The target was a carboxymuconolactone decarboxylase-like domain-containing protein: MKLSSSFESFAKDAPEHQQAFGQLVKTWGDLSALEDKTNHLSYLAVLAATGKTSGIPFHVMLAKKSGASRQEVISAILIGLPAVGNEIINALPIAVEAYDVNESLNS

The starting binder was an antibody Fv: VH: QVQLVQSGAEVKKPGASVKVSCKAFGYTFTNHILHWVRQAPGQGLEWVGWINAKNGIANYAQKFQGRVTMTRDTSISTAYMELSRLRSDDTAVYYCAREDNHFAALDIWGQGTMVTVSS VL: DIQMTQSPSSVSASVGDRVTIACRASESIYNMLNWYQQRPGKAPQLLIYATVNLHSGVPSRFSGSGSGTDFTLTINSLQPEDFATYYCQQMFDTPETFGGGTKLEIK

A model of the two together, with the target as the first chain:
Amino acid sequence: MKLSSSFESFAKDAPEHQQAFGQLVKTWGDLSALEDKTNHLSYLAVLAATGKTSGIPFHVMLAKKSGASRQEVISAILIGLPAVGNEIINALPIAVEAYDVNESLNS
Amino acid sequence: QVQLVQSGAEVKKPGASVKVSCKAFGYTFTNHILHWVRQAPGQGLEWVGWINAKNGIANYAQKFQGRVTMTRDTSISTAYMELSRLRSDDTAVYYCAREDNHFAALDIWGQGTMVTVSS
Amino acid sequence: DIQMTQSPSSVSASVGDRVTIACRASESIYNMLNWYQQRPGKAPQLLIYATVNLHSGVPSRFSGSGSGTDFTLTINSLQPEDFATYYCQQMFDTPETFGGGTKLEIK
């Protein structure tokens, strides 16, 4: 995964922008009226629909810590299929792999 | 101001239990997971467990399973860690720390609670 | 459990030096690696999250890099306040384990 080189440059070459961006994300999360589980599942739907799959493992783990089931994650990844088409399925193996890393977490 | 304030130092004998509190200020307590991390004198950080403040679900490191219980009281924005059957190698500073709800990072730490276990 | 190995366990350096600290995960944690700074007698403080991102207020002389299993923290032009112990932590899977720490001492 090479996403880290872009974010390395962001943090190194534009640290004040990166810190402002971090504050934006934090503020947006604090302002949400959605419960945490719903927030993370909704975010997964956006990542899947836009093909931004590098963020999927991160938000799957946050959803799981918030009590999301395997089927809820699958549903969130796939909910946008009727609107955006079959390419959304490309996000599914990434999400399932991330969810299954620690299957004892929910037992 | 966002902060976590922990209960004061404890001195215990082997075999006893200790319950450390961690009170949250300045943020919505139920929106975050809280972690407990300990540090023996002169040693590194050791993860003990976390609790989801909203639903009370907790996960513990295997070495503490069966001896640690994490709870919270949402009406007073307070988390608790209880460690039972104490032994001398449980002597440590115990920290609570908030996990950020979007970054998976421990962004706010309590001041620490020293627990000393001695005969 | 994911084991986190830090090296070196201690390093001596002078003000103005560049120091690099390594952290290795026993299996892939994607980019879900944080760095913390702990000054003597104080609680740890978040320094870097998600491998590369500076926490609010952290000076740009700190930088993070890496992905997968191999990560580094770099401090450019050490300042007197940087002499502390540094810890990595993975947040990909529970238990969210720490590295053993690296003590940075004044030479």

The site was mostly helical. H: and L: mark the heavy and light chains, each numbered sequentially, and target residues have no prefix. Initially, K65 paired with H:E99 and L:E96, and K26 with H:D100 and H:D107. CDR-H3 and CDR-L1 covered V25, P57 and F58, CDR-L2 lay along Q18 and Q19, and CDR-L3 met the loop around V101.

Every structure and binding effect here was computed, not measured.

## Step 1: H:N101V, L:E96R

The H:N101 backbone hydrogen-bonded to H40, and L:E96 paired with K65. After these edits, predicted affinity fell far below that of the start, the initial running best. No reliable pose emerged, but arginine may have repelled K65.

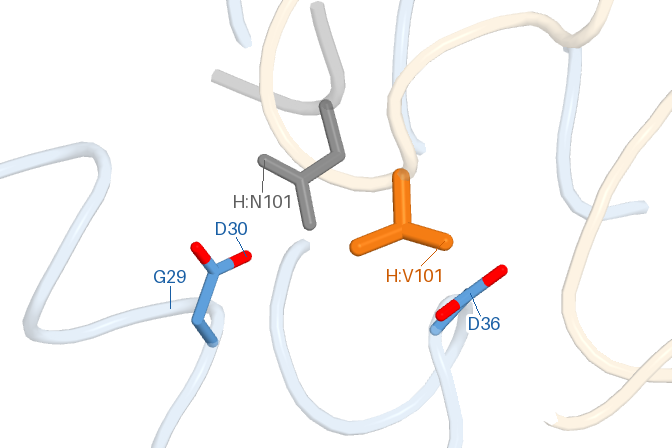
H:N101V near G29, D30 and D36, with the old side chain gray, the new orange and target residues blue. Each close-up shows one of several predicted models, with close polar atoms joined by dashes; the discussion ignores those that don't recur across predictions.

## Step 2: H:F103Y, L:D93L

H:F103 rested on G22 and V25, and L:D93 on V101 and N102. Versus the running best, the pair was predicted to bind worse. The pose was too uncertain to say why.

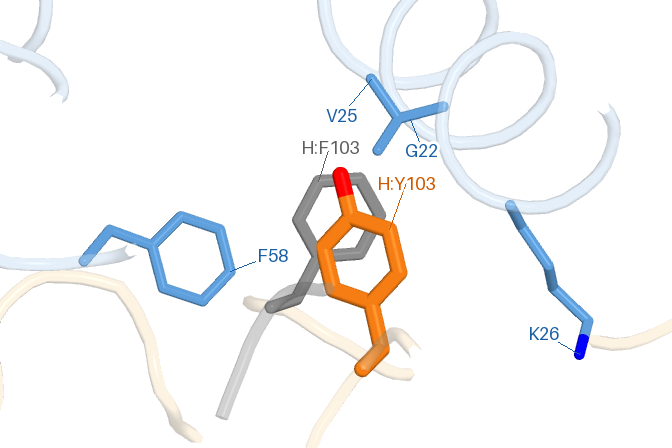
H:F103Y near G22, V25, K26 and F58.

## Step 3: H:I33L, H:N55E, H:F103R

H:I33 lay against K65, H:N55 grazed S66, and H:F103 covered G22 and V25. In a word, the prediction was worse. No dependable pose formed, though arginine plausibly suited the nonpolar patch poorly.

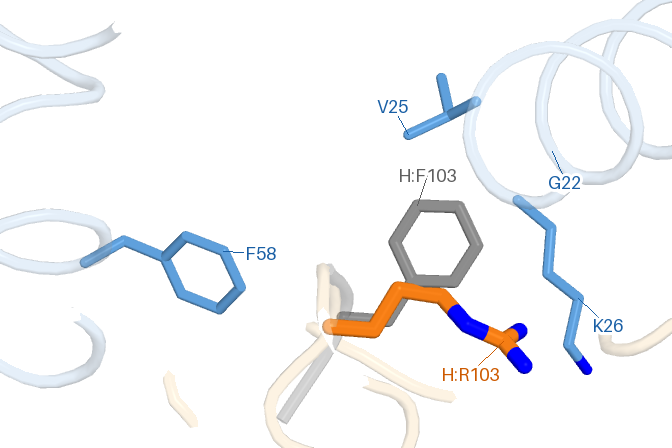
H:F103R laid onto the earlier pose, near G22, V25 and K26.

## Step 4: L:F92R, L:P95S

L:F92 touched V101, while L:P95 had no steady partner. The edits boosted predicted affinity and were kept. L:R92 still touched V101, L:S95 brushed S104, and the light chain gained contacts with P57 and F58 as H:A104 lost F58. That repacking may explain the gain.

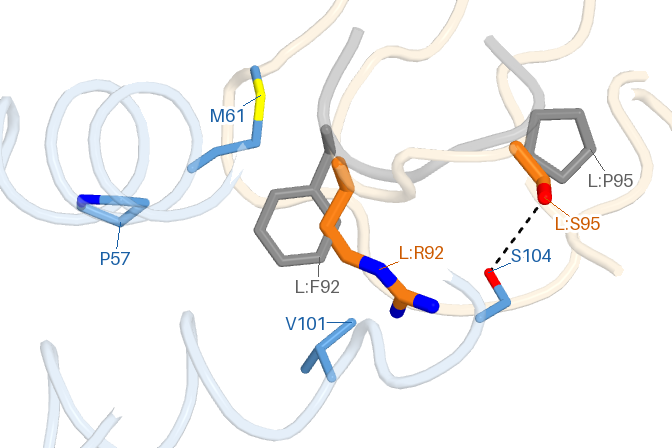
L:F92R and L:P95S near M61, V101 and S104.

## Step 5: H:N52D, H:D100Y, L:E96R

H:N52 hydrogen-bonded to the K65 backbone, H:D100 paired with K26, and L:E96 with K65. After these edits, the binder showed a large predicted loss in affinity and no trustworthy pose. Removing acidic partners from both lysines was a likely cause.

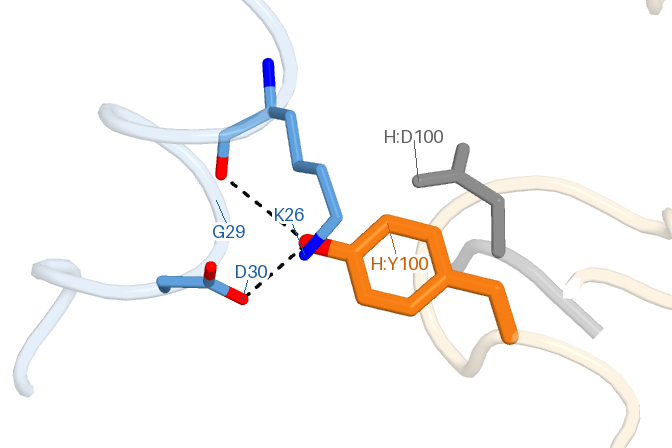
H:D100Y near K26, G29 and D30.

## Step 6: H:H35D, L:D93S

H:H35 grazed K65, and L:D93 now only skimmed V101 and N102. Versus the running best, this pair was predicted to bind better, and was carried forward. H:D35 had no steady contact, and the H:D100 salt bridge lapsed. However, L:S93 hydrogen-bonded to E103, and L:R92 to the E97 and A98 backbones. Removing an acid beside E103 may have relieved repulsion.

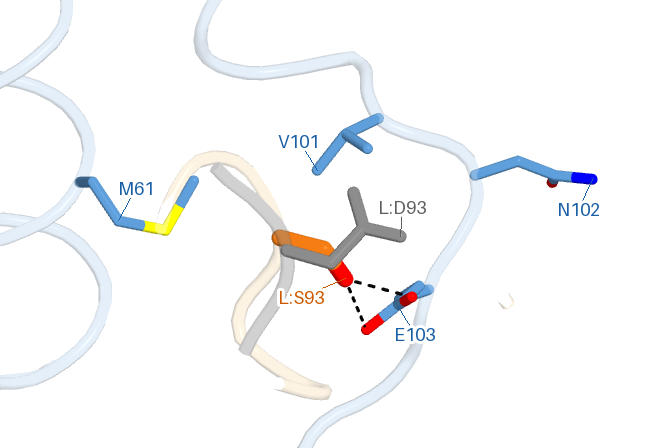
L:D93S near V101, N102 and E103.

## Step 7: L:N53Y, L:L54N, L:S93N

L:N53 brushed Q18, L:L54 held Q18 and Q19, and L:S93 bonded to E103. The one-word prediction was worse. L:Y53 spread over Q18, F21 and G22, and the L:N54 backbone bonded to Q19. Yet L:H55 and L:V58 lost their Q19 bonds and L:N93 missed E103, probably outweighing the added packing.

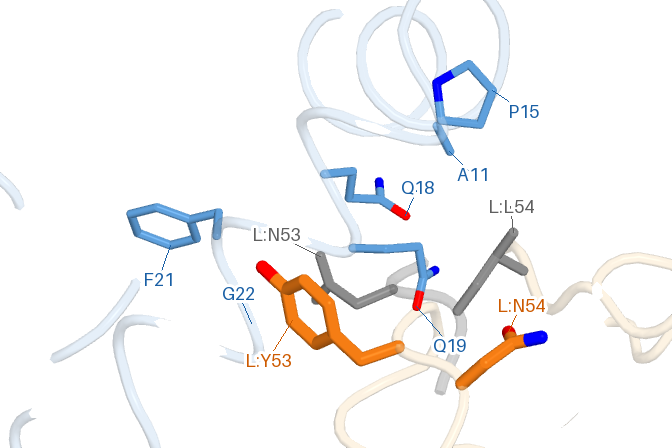
L:N53Y and L:L54N near Q18, Q19, F21 and G22.

## Step 8: H:N31K, L:Y30L

H:N31 grazed D36, while L:Y30 touched P57 and hydrogen-bonded to E97. The edits left predicted affinity about level and were not kept. L:L30 retained only P57, while H:K31 reached D30 and the S32 backbone, so gains and losses perhaps cancelled.

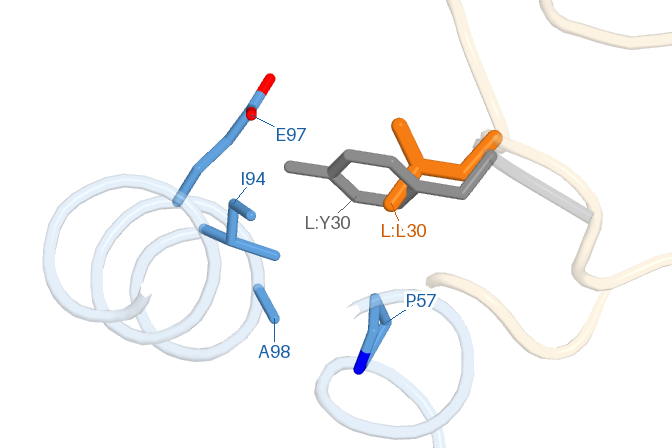
L:Y30L near P57 and E97.

## Step 9: H:A58K, H:D100E

H:A58 shared a backbone hydrogen bond with N106, and H:D100 scarcely reached K26. After these edits, predicted affinity roughly matched the running best, which stayed. H:E100 lay against K26, and H:K58 added contact with N106 and S107. The backbone bond survived, presumably because it needed no particular side chain.

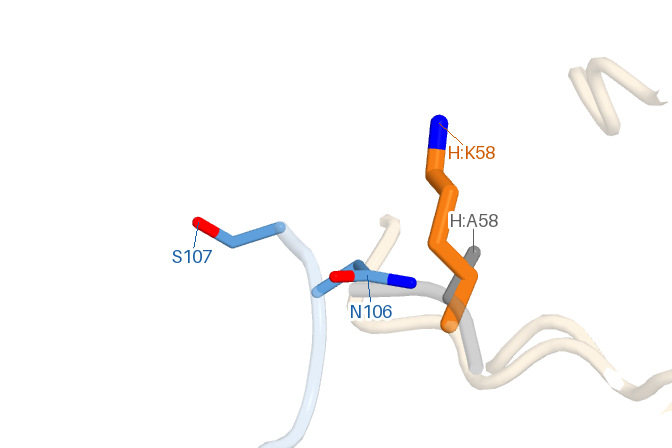
H:A58K near N106 and S107.

## Step 10: H:I33Y, L:S93W

H:I33 touched K65, and L:S93 bonded to E103. Versus the running best, modelled binding was worse. H:Y33 took over the K65 backbone bond from H:N52, while L:W93 covered V101 and E103 without a hydrogen bond. The added bulk apparently could not repay the lost polar contacts.

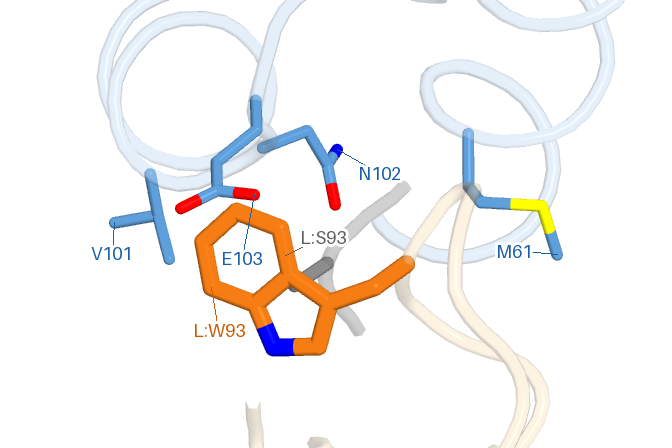
L:S93W near V101, N102 and E103.

## Step 11: H:I57L, H:A58I, H:A104L

H:I57 skimmed L105 through S107, H:A58 bonded to the N106 backbone, and H:A104 grazed L62. In a word, the prediction was better, and all three edits were kept. H:L57 settled on L105, H:I58 added packing against N106, and H:L104 reached F58, M61 and L62. Burying more nonpolar surface probably helped, though no edit was tested alone.

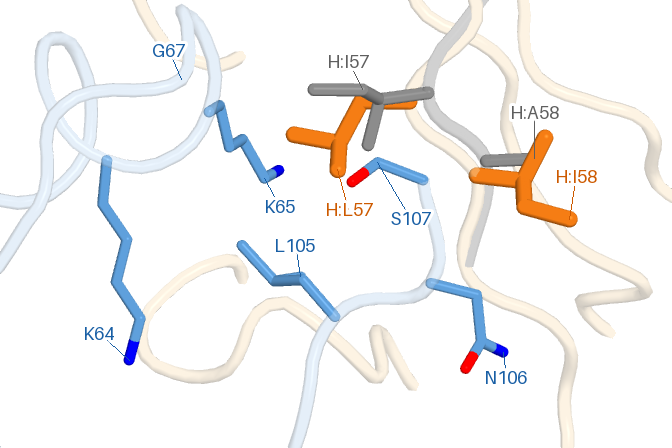
H:I57L and H:A58I near L105, N106 and S107.

## Step 12: H:F103K, L:Y30D

H:F103 covered G22, V25 and K26, and L:Y30 rested on P57. The edits compromised predicted affinity. H:K103 merely brushed F58, and H:F103's patch was vacated, while L:D30 hardly reached P57. Charged groups seemed poor substitutes for rings on these surfaces.

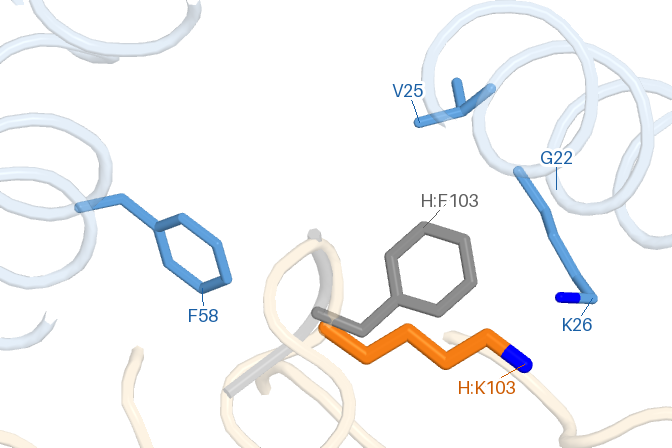
H:F103K near G22, V25, K26 and F58.

## Step 13: H:I33F, H:I58T, L:N53I

H:I33 touched K65, H:I58 touched N106, and L:N53 touched Q18. After these edits, expected affinity fell below the running best. H:F33 stayed on K65 and L:I53 added F7, but H:T58 kept only its backbone bond. H:E99 also lost packing against K65, perhaps disturbed by the new ring.

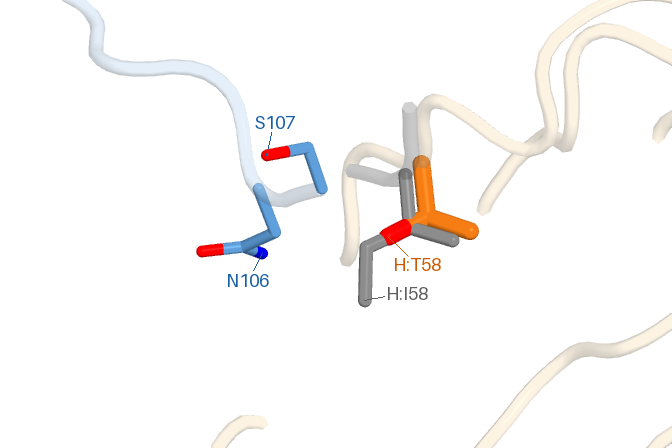
H:I58T near N106 and S107.

## Step 14: H:L104W, L:M32W

H:L104 contacted F58, M61 and L62, and L:M32 contacted P57, F58 and M61. Versus the running best, the pair was predicted to bind far worse. Both tryptophans lost M61, and H:W104 also lost L62, suggesting that the rings were too bulky for this shared patch.

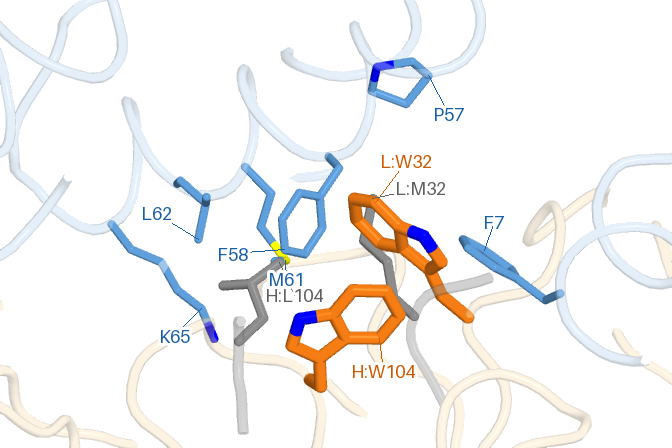
H:L104W and L:M32W near P57, F58, M61 and L62.

## Step 15: H:N55S, H:L104F, L:A50T

H:N55 grazed S66 and G67, H:L104 covered F58, M61 and L62, and L:A50 touched F58. Summed up briefly, the prediction was far worse. H:F104 kept leucine's partners and added K65, but H:S55 lost contact, L:T50 scarcely met F58, and CDR-H3 lost contacts with H40 and V25. Crowding around F58 may have shifted the loop.

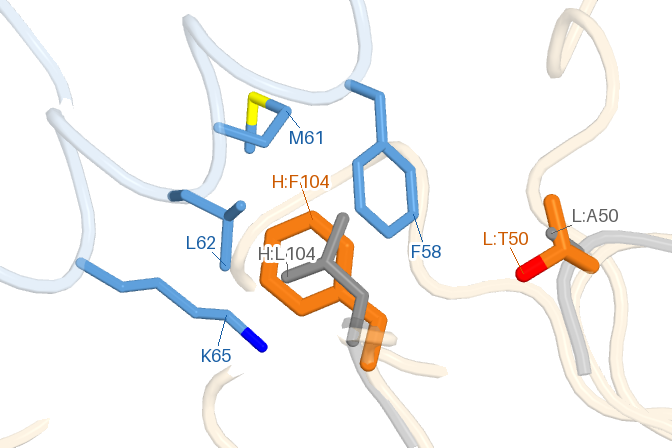
H:L104F and L:A50T near F58, M61, L62 and K65.

## Step 16: H:N52D, L:R92H

H:N52 hydrogen-bonded to the backbone of K65, and L:R92 to that of E97 and A98. The edits severely compromised predicted affinity. All these bonds vanished, leaving H:D52 grazing K65 and L:H92 on V101. Aspartate's side chain normally cannot donate to a carbonyl, and histidine probably lacked arginine's reach.

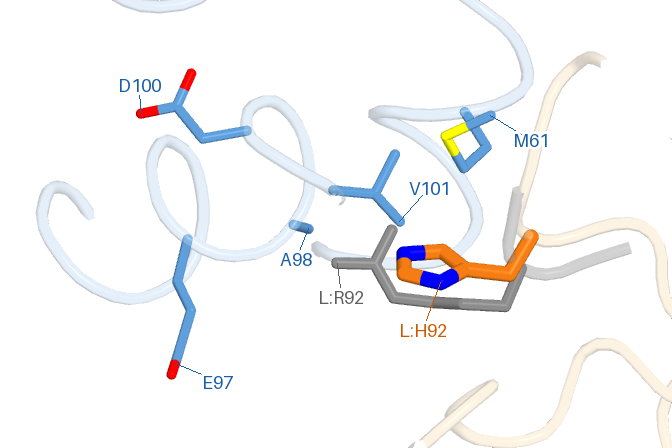
L:R92H near E97, A98 and V101.

## Step 17: L:M32F, L:E96Y

L:M32 spanned P57, F58 and M61, and L:E96 paired with K65. After these edits, computed affinity dropped far below the running best. L:F32 lost M61, and L:Y96 offered K65 a neutral hydrogen bond, likely a poor replacement for the salt bridge.

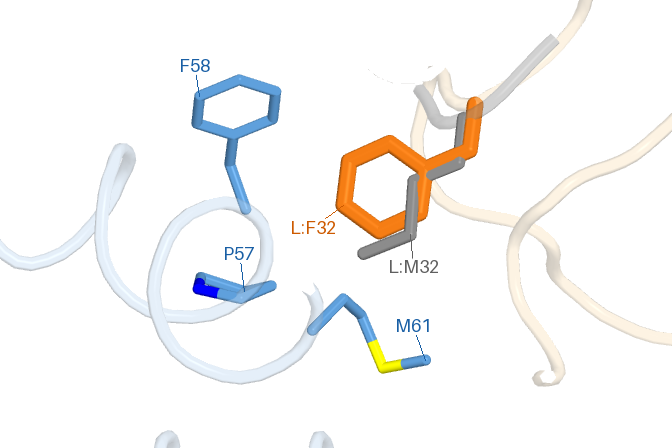
L:M32F near P57, F58 and M61.

## What the predictions favored

The overall best came from step 11 and was predicted to bind far better than the start. It carried H:H35D, H:I57L, H:A58I, H:A104L, L:F92R, L:D93S and L:P95S.

Its sequence was: VH: QVQLVQSGAEVKKPGASVKVSCKAFGYTFTNHILDWVRQAPGQGLEWVGWINAKNGLINYAQKFQGRVTMTRDTSISTAYMELSRLRSDDTAVYYCAREDNHFLALDIWGQGTMVTVSS VL: DIQMTQSPSSVSASVGDRVTIACRASESIYNMLNWYQQRPGKAPQLLIYATVNLHSGVPSRFSGSGSGTDFTLTINSLQPEDFATYYCQQMRSTSETFGGGTKLEIK

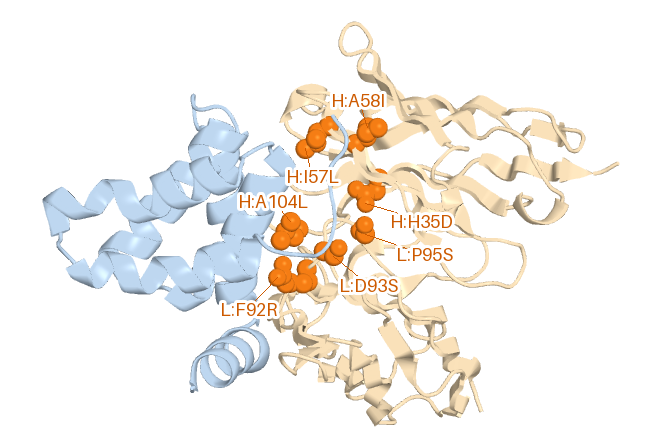
The final complex, with the target pale blue, the binder pale orange and the changed side chains as orange spheres.

Because edits always came in groups, each positional preference is an inference. The predictions favored acids facing K65, at L:E96 and the unedited H:E99. They favored donors to the target backbone at H:N52 and L:R92, and a small hydroxyl at L:S93 for E103.

For packing, they favored medium, flexible hydrophobes at H:L104 and L:M32 around F58 and M61, with little L:A50 alongside. H:F103 suited G22 and V25, while aliphatic H:I33, H:L57 and H:I58 suited K65, L105 and N106. The light chain's backbone bonds to Q19 also seemed worth preserving.

They disfavored losing the charge of L:E96, or putting charges at H:N52 or H:F103. They also disfavored aromatic replacements for H:I33, H:L104, L:M32 and L:S93, even when the ring made new contacts.